Mutations in a minibinder designed against FliW

A leucine ends the target sequence, just beyond a short, largely hydrophobic strand, and marks one edge of the site addressed by a 63-residue minibinder. The target is the flagellar assembly factor FliW from Acidithiobacillus. Every structure and outcome here is a computed prediction, and no binding has been measured.

Target sequence: MSMQATRFGPLDIDDEQIWTCAAPMPGFEDLRRFALLHVADQGPFLWLQSLEEPLISFLLVEGRHFALDYTGRPPFLRAEGSCITLVMVILPRQPEEGLQANALAPLCFQPESRQFGQWIVDTQQSGTAMPPVHGNTPPLALAGHILPLIAHQPLNPSSQVTAGAAQVLAIAL

Starting binder: MKFDLEEVLEKIMEFYKNTSKEEIKEYGLFYLEGEDGYVMLGWYDKEKDILNFIVKPKEDVIQ

A model of the two together, with the target as the first chain:
Amino acid sequence: MSMQATRFGPLDIDDEQIWTCAAPMPGFEDLRRFALLHVADQGPFLWLQSLEEPLISFLLVEGRHFALDYTGRPPFLRAEGSCITLVMVILPRQPEEGLQANALAPLCFQPESRQFGQWIVDTQQSGTAMPPVHGNTPPLALAGHILPLIAHQPLNPSSQVTAGAAQVLAIAL
Amino acid sequence: MKFDLEEVLEKIMEFYKNTSKEEIKEYGLFYLEGEDGYVMLGWYDKEKDILNFIVKPKEDVIQ
């Protein structure tokens, strides 16, 4: 258990919450120690927070939000452990295109070893025609290895709200 | 870093008016842009039938 600098401020991170990168991510090859963060009541989004570079984090969701399922197993994970697939959320060039994911480069997490990596797949191992499946919570298989954060501060209608804490706006349908 | 909450609410309400409830439930995840370097990440909570957004600096989401 140690205090770590993050883009969410200093956080006390347990050893069970530290993930080791077993397969380098392109462009971020020197980053090896990460934490998975989930802000309470902020839905399906997870943050993969670097513990070496506090300003670097990646936004993840489960592949099922994009109807992605994968066959096979990445070579960098132990064969007898589980493999939980998350995908990196990519911002669109134009907002009407919506959130996107790289189907050929999922992140695979093995809670038994607390190792993960970016798996570059070919097109025969990626995707399925299944409909997307949406949920509000992180995957249960990773729950013991996710650091929960608390969201608060109701939004102030003034024009000078300073960003510092995540704020949630909700519309009943 | 600062953002204009009134502008954020206007953009969210515009999205809500221009998107059918069926599309919101089908797509599940949403993205909107503000003008001063902020983005809005959205998700549909089908258990509560609520469309949610969080506001983040764009730099927090770009990699």

The binder's third strand pairs with the target's last strand, which leads to Leu173. Its first two strands face the target's Phe45, Leu91 and Leu99, and its second helix meets the target's His134. Each variant mutates the binder and is compared with the parent sequence, the best design up to that point.

Where the binder carries phenylalanine in place of Leu29 and valine in place of Ile50, its predicted affinity slips. The ring at position 29 keeps the target's Phe45, Val61 and Phe66, gives up His65, and reaches Pro44, Ala151 and Leu155. Val50 still touches the target's Ala170. Elsewhere, the backbones of binder Glu26 and Tyr27 lose their hydrogen bonds to the target's His134, so the larger ring may fit only by displacing its neighbors.

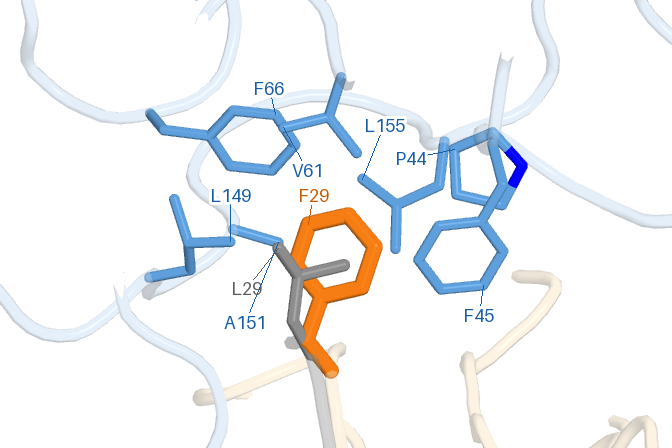
Phenylalanine in place of Leu29 near the target's Pro44, Phe45 and Phe66, with the old side chain gray, the new one orange and target residues blue. The close-ups each come from a single predicted structure, whose polar contacts are dashed; the text follows the consensus of the predictions, so the two can differ.

Against the parent sequence, aspartate in place of Tyr31 with phenylalanine in place of Leu41 is predicted to bind far more weakly, and no reliable complex emerges. In the parent, Tyr31 lies against the target's Leu91, Pro92, Pro95 and Leu99, while Leu41 meets the target's Phe45. A short, charged aspartate seems ill suited to that nonpolar patch, though Phe41 may share the blame.

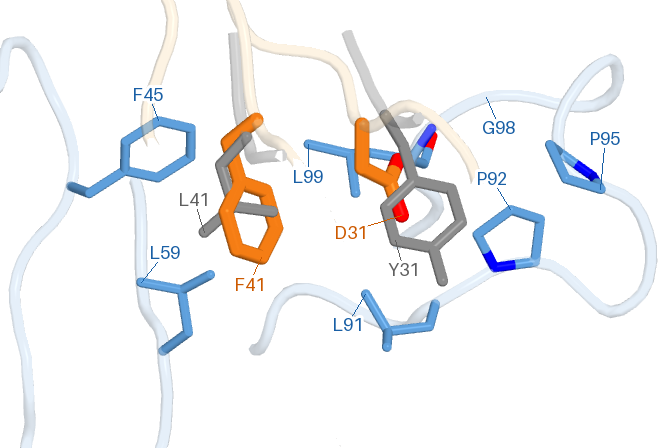
Aspartate in place of Tyr31 and phenylalanine in place of Leu41, overlaid on the parent's pose beside the target's Phe45, Leu91 and Leu99.

For this binder, glutamine in place of Asp4 with serine in place of Asp49 greatly hinders modelled binding and leaves the pose uncertain. Asp4 has no stable contact with the target, and Asp49 bonds to the target's Leu173 through backbone atoms that serine also has. The contacts do not explain the loss.

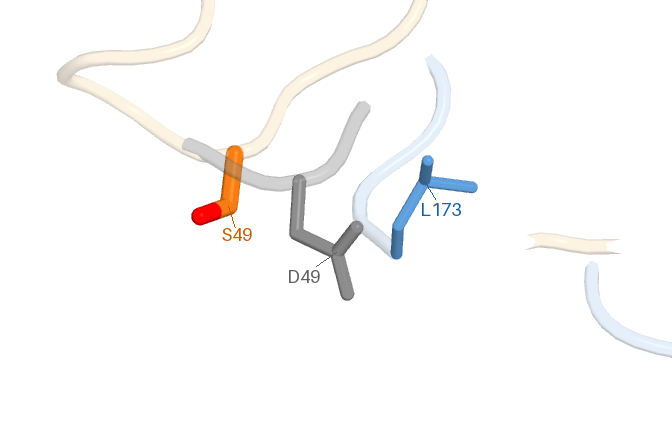
Serine in place of Asp49 next to the target's Leu173.

With valine in place of Tyr16 and leucine in place of Gly28, predicted affinity falls steeply, and the binder cannot be placed with confidence. Tyr16 covers the target's Ile171 and Leu173, which valine may be too short to do. Gly28 only grazes the target's His134, but its loop may depend on the flexibility or small size of glycine.

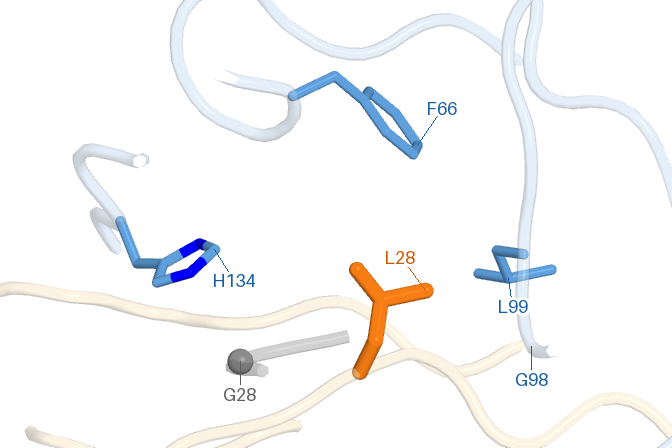
Leucine in place of Gly28, overlaid on the parent's pose near the target's Phe66, Leu99 and His134.

Tyrosine in place of Lys2, valine in place of Ile24, glutamate in place of Asp49 and phenylalanine in place of Leu51 together give much weaker predicted binding than the parent, with no dependable pose. Lys2 is peripheral, whereas Ile24 rests on the target's Leu173, and Asp49 and Leu51 pair with the backbone of the target's Leu173 and Ile171. Changing side-chain sizes around this strand end could disturb the pairing.

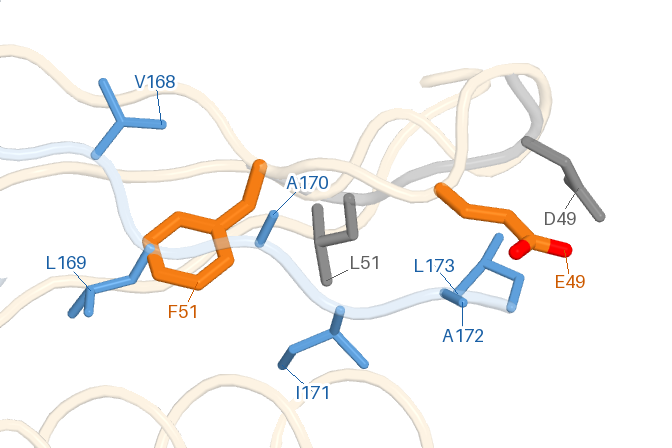
Phenylalanine in place of Leu51 and glutamate in place of Asp49, overlaid on the parent's pose along the target's Ile171 and Leu173.

Proline in place of Lys46 with methionine in place of Val55 helps predicted binding. Lys46 only brushes the target's His134, but the compact proline ring settles against His134 and Gly135. The longer methionine likewise lies on the target's Gln167 and Leu169, which valine hardly reaches. Binder Leu29 gains a backbone hydrogen bond to the target's Leu99, while binder Tyr31 and Glu33 leave the target's Pro95. Closer packing at either mutated site could account for the gain, and this variant becomes the parent.

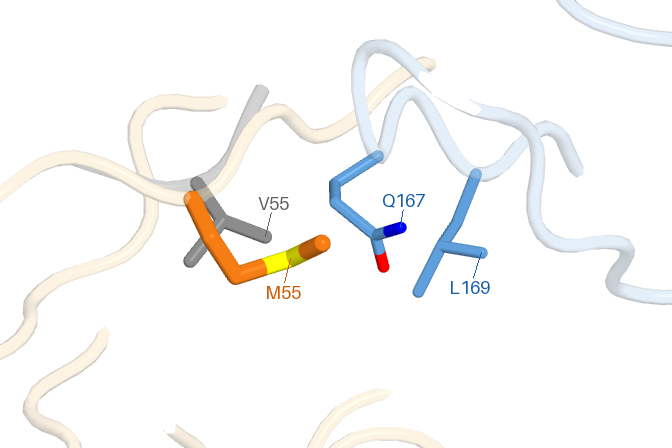
Methionine in place of Val55 beside the target's Gln167 and Leu169.

Where glutamine stands in place of Phe30 and asparagine in place of Asp49, computed affinity drops sharply and the pose is unresolved. Phe30 touches the target's Gly98, and a polar amide may replace its ring poorly, either there or within the binder's own fold. Asparagine could in principle keep the backbone bond to the target's Leu173.

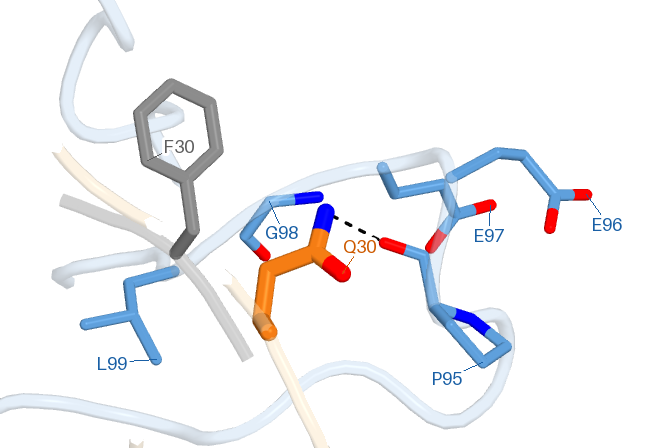
Glutamine in place of Phe30 near the target's Pro95, Gly98 and Leu99.

Relative to the parent, arginine in place of Tyr27, leucine in place of Gly34, asparagine in place of Asp49 and methionine in place of Ile54 are together predicted to bind more strongly. Met54 keeps the target's Gln42 and trades Gln167 and Val168 for Phe45, an aromatic partner that suits its flexible, sulfur-containing chain. Position 27 exchanges packing on the target's Gly98 for a backbone hydrogen bond to His134. Leu34 makes no lasting contact, and Asn49 preserves the strand pairing, which points to Gln30 as the likelier problem in the previous variant. Binder Tyr31 and Glu33 also return to the target's Pro95. All four mutations are carried forward, with the credit shared.

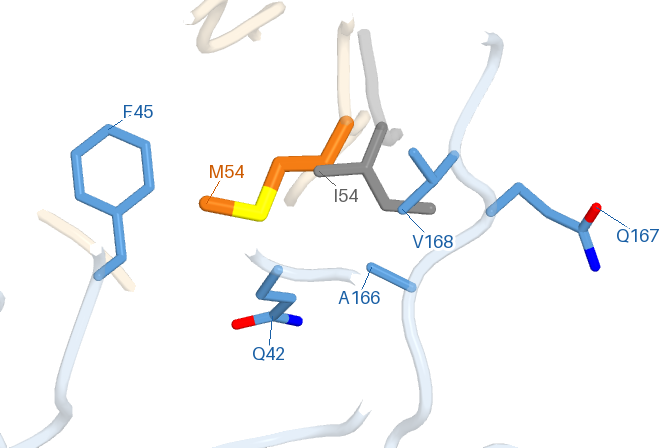
Methionine in place of Ile54 among the target's Gln42, Phe45 and Val168.

Methionine in place of Phe3, glutamine in place of Glu26, phenylalanine in place of Tyr44 and tyrosine in place of Asp45 severely hinder predicted binding, leaving no trustworthy complex. The original residues contact the target's Gln167, His134, Leu173 and Asn136, respectively. Tyrosine at 45 is the largest change in size and might crowd the loop around the target's Asn136.

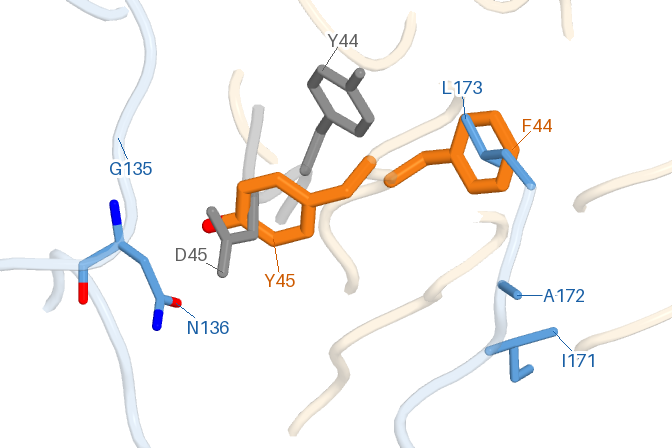
Tyrosine in place of Asp45 and phenylalanine in place of Tyr44, overlaid on the parent's pose near the target's Asn136 and Leu173.

With valine in place of Ile24, aspartate in place of Glu26, arginine in place of Tyr44 and leucine in place of Phe53, modelled affinity plunges and the binder has no settled position. Ile24 and Tyr44 both enclose the target's Leu173, so shortening one and charging the other plausibly weakens that nonpolar cradle. Glu26 and Phe53 bond to the target's His134 and Leu169 through their backbones, so the effect of their side chains is less clear.

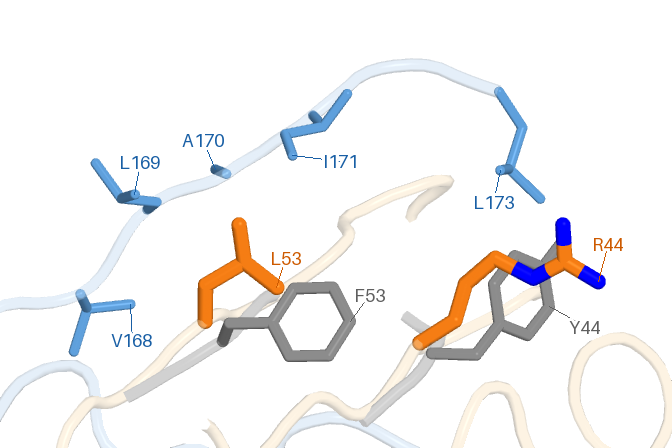
Leucine in place of Phe53 and arginine in place of Tyr44, overlaid on the parent's pose along the target's Leu169, Ile171 and Leu173.

Compared with the parent, alanine in place of Leu9 with methionine in place of Phe30 is expected to bind far more weakly, without a credible pose. The original residues only skim the target's Leu169 and Leu99, so direct contacts explain little. These large nonpolar side chains may instead support the binder's fold.

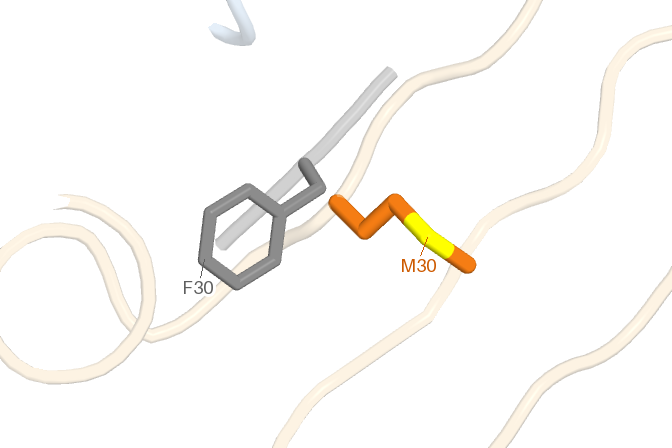
Methionine in place of Phe30, overlaid on the parent's pose, with no target residue close enough to be drawn.

For this binder, glutamine in place of Phe30, tyrosine in place of Asn49, asparagine in place of Met55 and leucine in place of Gln63 strongly hinder predicted binding, and the complex is ill defined. Asparagine is shorter and more polar than the methionine lying on the target's Gln167 and Leu169. Leucine cannot make the side-chain hydrogen bond from Gln63 to the backbone of the target's Ser57. The ring at 30 is again missing, so several causes are possible.

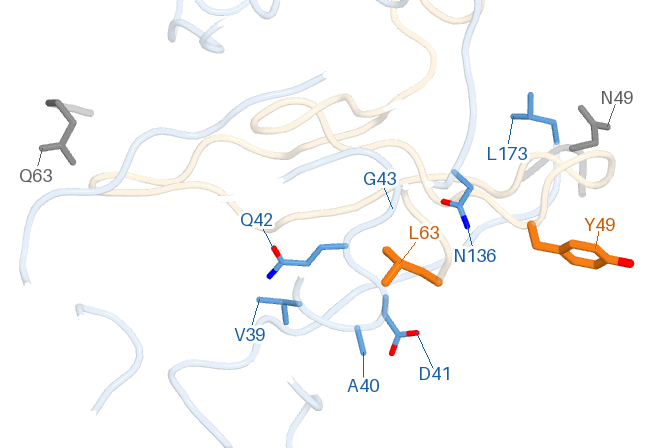
Leucine in place of Gln63 and tyrosine in place of Asn49, overlaid on the parent's pose with the target's Gln42, Asn136 and Leu173.

Where the binder has methionine in place of Phe30, proline in place of Tyr44, and leucine in place of both Met54 and Met55, predicted affinity falls a long way and no pose is convincing. Proline removes the ring that meets the target's Leu173, along with a backbone NH in a strand. The branched leucines may also fit less well than methionine against the target's Phe45 and Leu169.

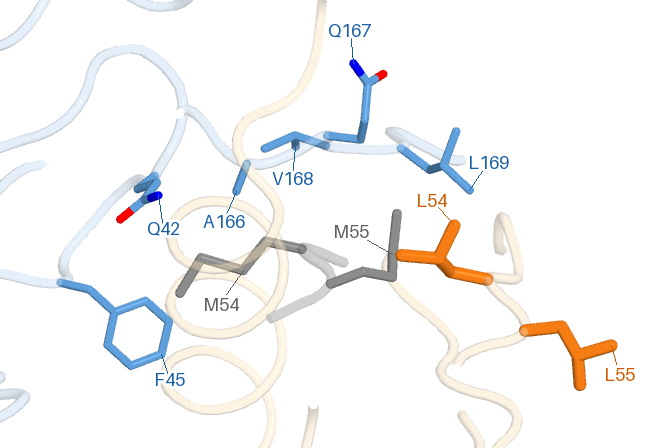
Leucine in place of Met54 and Met55, overlaid on the parent's pose beside the target's Phe45, Gln167 and Leu169.

Isoleucine in place of both Leu41 and Lys56 gives stronger predicted binding than the parent. Ile41 retains the target's Leu99 and adds Phe45, while Ile56 retains the target's Trp47 and adds Ala166. Isoleucine favors strands, and at 56 it removes a charge beside an aromatic ring, either of which may contribute. The binder's tail rearranges, with Gln63 losing its bond to the target's Ser57 and taking over from Ile62 on the target's Leu91. Both mutations enter the parent sequence.

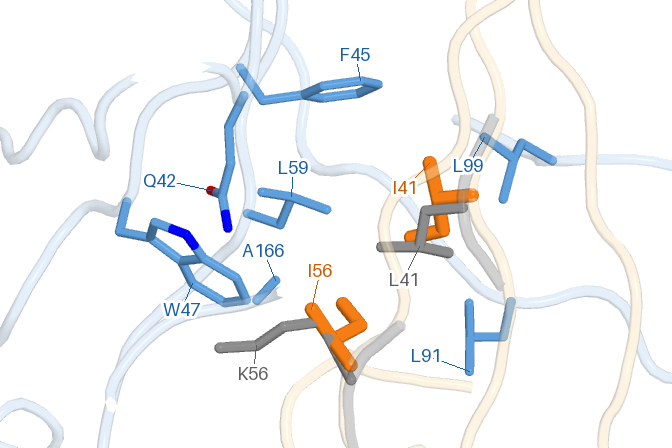
Isoleucine in place of Leu41 and Lys56 near the target's Phe45, Trp47, Leu99 and Ala166.

Leucine in place of Ile41 with isoleucine in place of Met54, each a return to the starting residue, greatly hinders modelled binding. Leu41 touches the same target residues as Ile41, Phe45 and Leu99. Ile54, however, loses the target's Phe45 and Leu59 and lies against Gln42 and Val168. Binder Tyr31, Met55 and Gln63 also shed contacts. This suggests that methionine's reach at 54 matters, although the mutations are not tested separately.

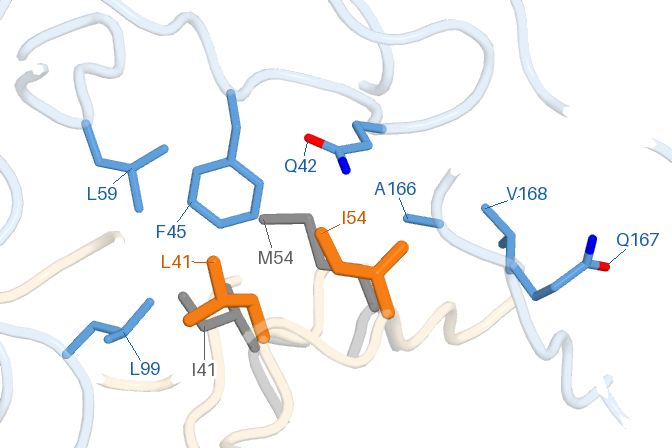
Isoleucine in place of Met54 and leucine in place of Ile41 around the target's Phe45, Leu59 and Leu99.

With isoleucine in place of Tyr16, tyrosine in place of Arg27, methionine in place of Ile41 and isoleucine in place of Asn49, predicted affinity slips. Position 16 shifts from the target's Leu173 to Ile171, and binder Leu51 now touches Leu173. Met41 adds the target's Leu59, and the backbone bonds at 27 and 49 survive. The contacts offer no clear cause, and the added packing does not yield a better design.

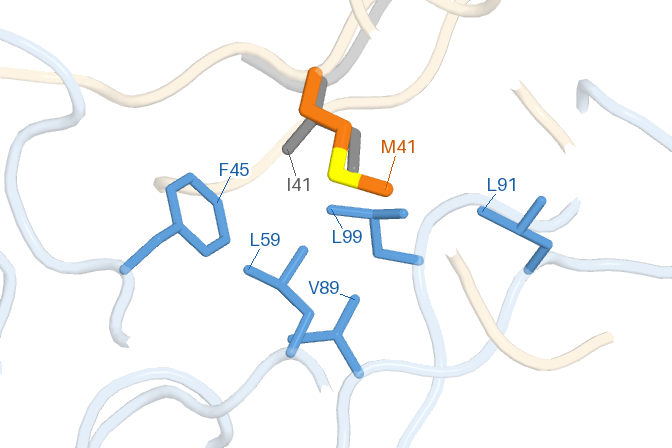
Methionine in place of Ile41 among the target's Phe45, Leu59 and Leu99.

Against the parent, isoleucine in place of Gly28, tryptophan in place of Tyr31, glutamate in place of Asp45 and asparagine in place of Met55 give far weaker predicted binding and no reliable placement. Tryptophan may be too bulky for the target patch from Leu91 to Leu99 that tyrosine covers. Glutamate lengthens the side chain facing the target's Asn136, and the loop glycine and the methionine on the target's Leu169 are again removed.

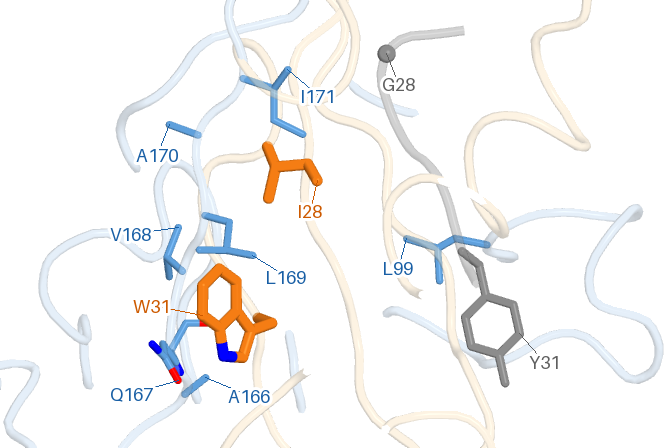
Tryptophan in place of Tyr31 and isoleucine in place of Gly28, overlaid on the parent's pose with the target's Leu99, Gln167 and Leu169.

The best design overall is the variant that introduces Ile41 and Ile56, which also inherits Arg27, Leu34, Pro46, Asn49, Met54 and Met55. Its interface is modelled with confidence, and it is predicted to bind far better than the starting binder.

Final binder: MKFDLEEVLEKIMEFYKNTSKEEIKERGLFYLELEDGYVMIGWYDPEKNILNFMMIPKEDVIQ

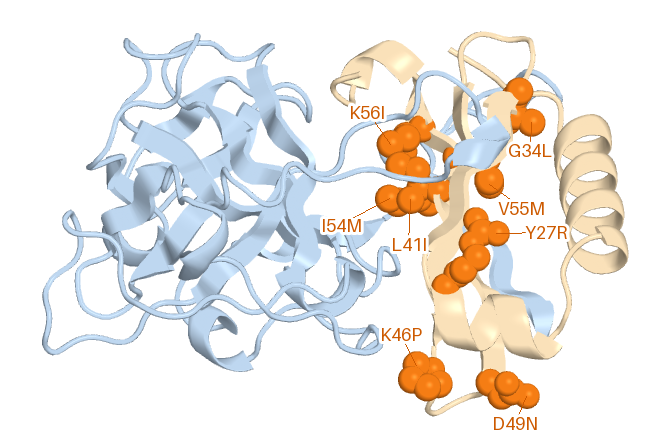
The final complex, with the target pale blue, the binder pale orange and side chains that differ from the start as orange spheres.

The predictions favor a binder that pairs its backbone at positions 49, 51, 53 and 55 with the target's Leu173, Ile171, Leu169 and Gln167, and surrounds that pairing with nonpolar side chains. Binder Tyr16, Ile24 and Tyr44 enclose the target's Leu173, and a long methionine at 55 covers Leu169. Methionine at 54 and isoleucine at 41 join binder Trp43 on the target's Phase45-centered patch, while isoleucine at 56 meets the target's Trp47. Tyrosine at 31 suits the target's Leu91, Pro95 and Leu99, and proline at 46 sits beside the target's His134, which also hydrogen-bonds to the backbone of the binder's second helix.

The predictions disfavor charged or shortened side chains at binder positions 16, 24, 31 and 44, a branched residue at 54, and a short polar one at 55. Every variant that replaces Gly28 or Phe30 also fares much worse, although these residues make little contact with the target. Because mutations always come in groups, each of these preferences is an inference from combined changes.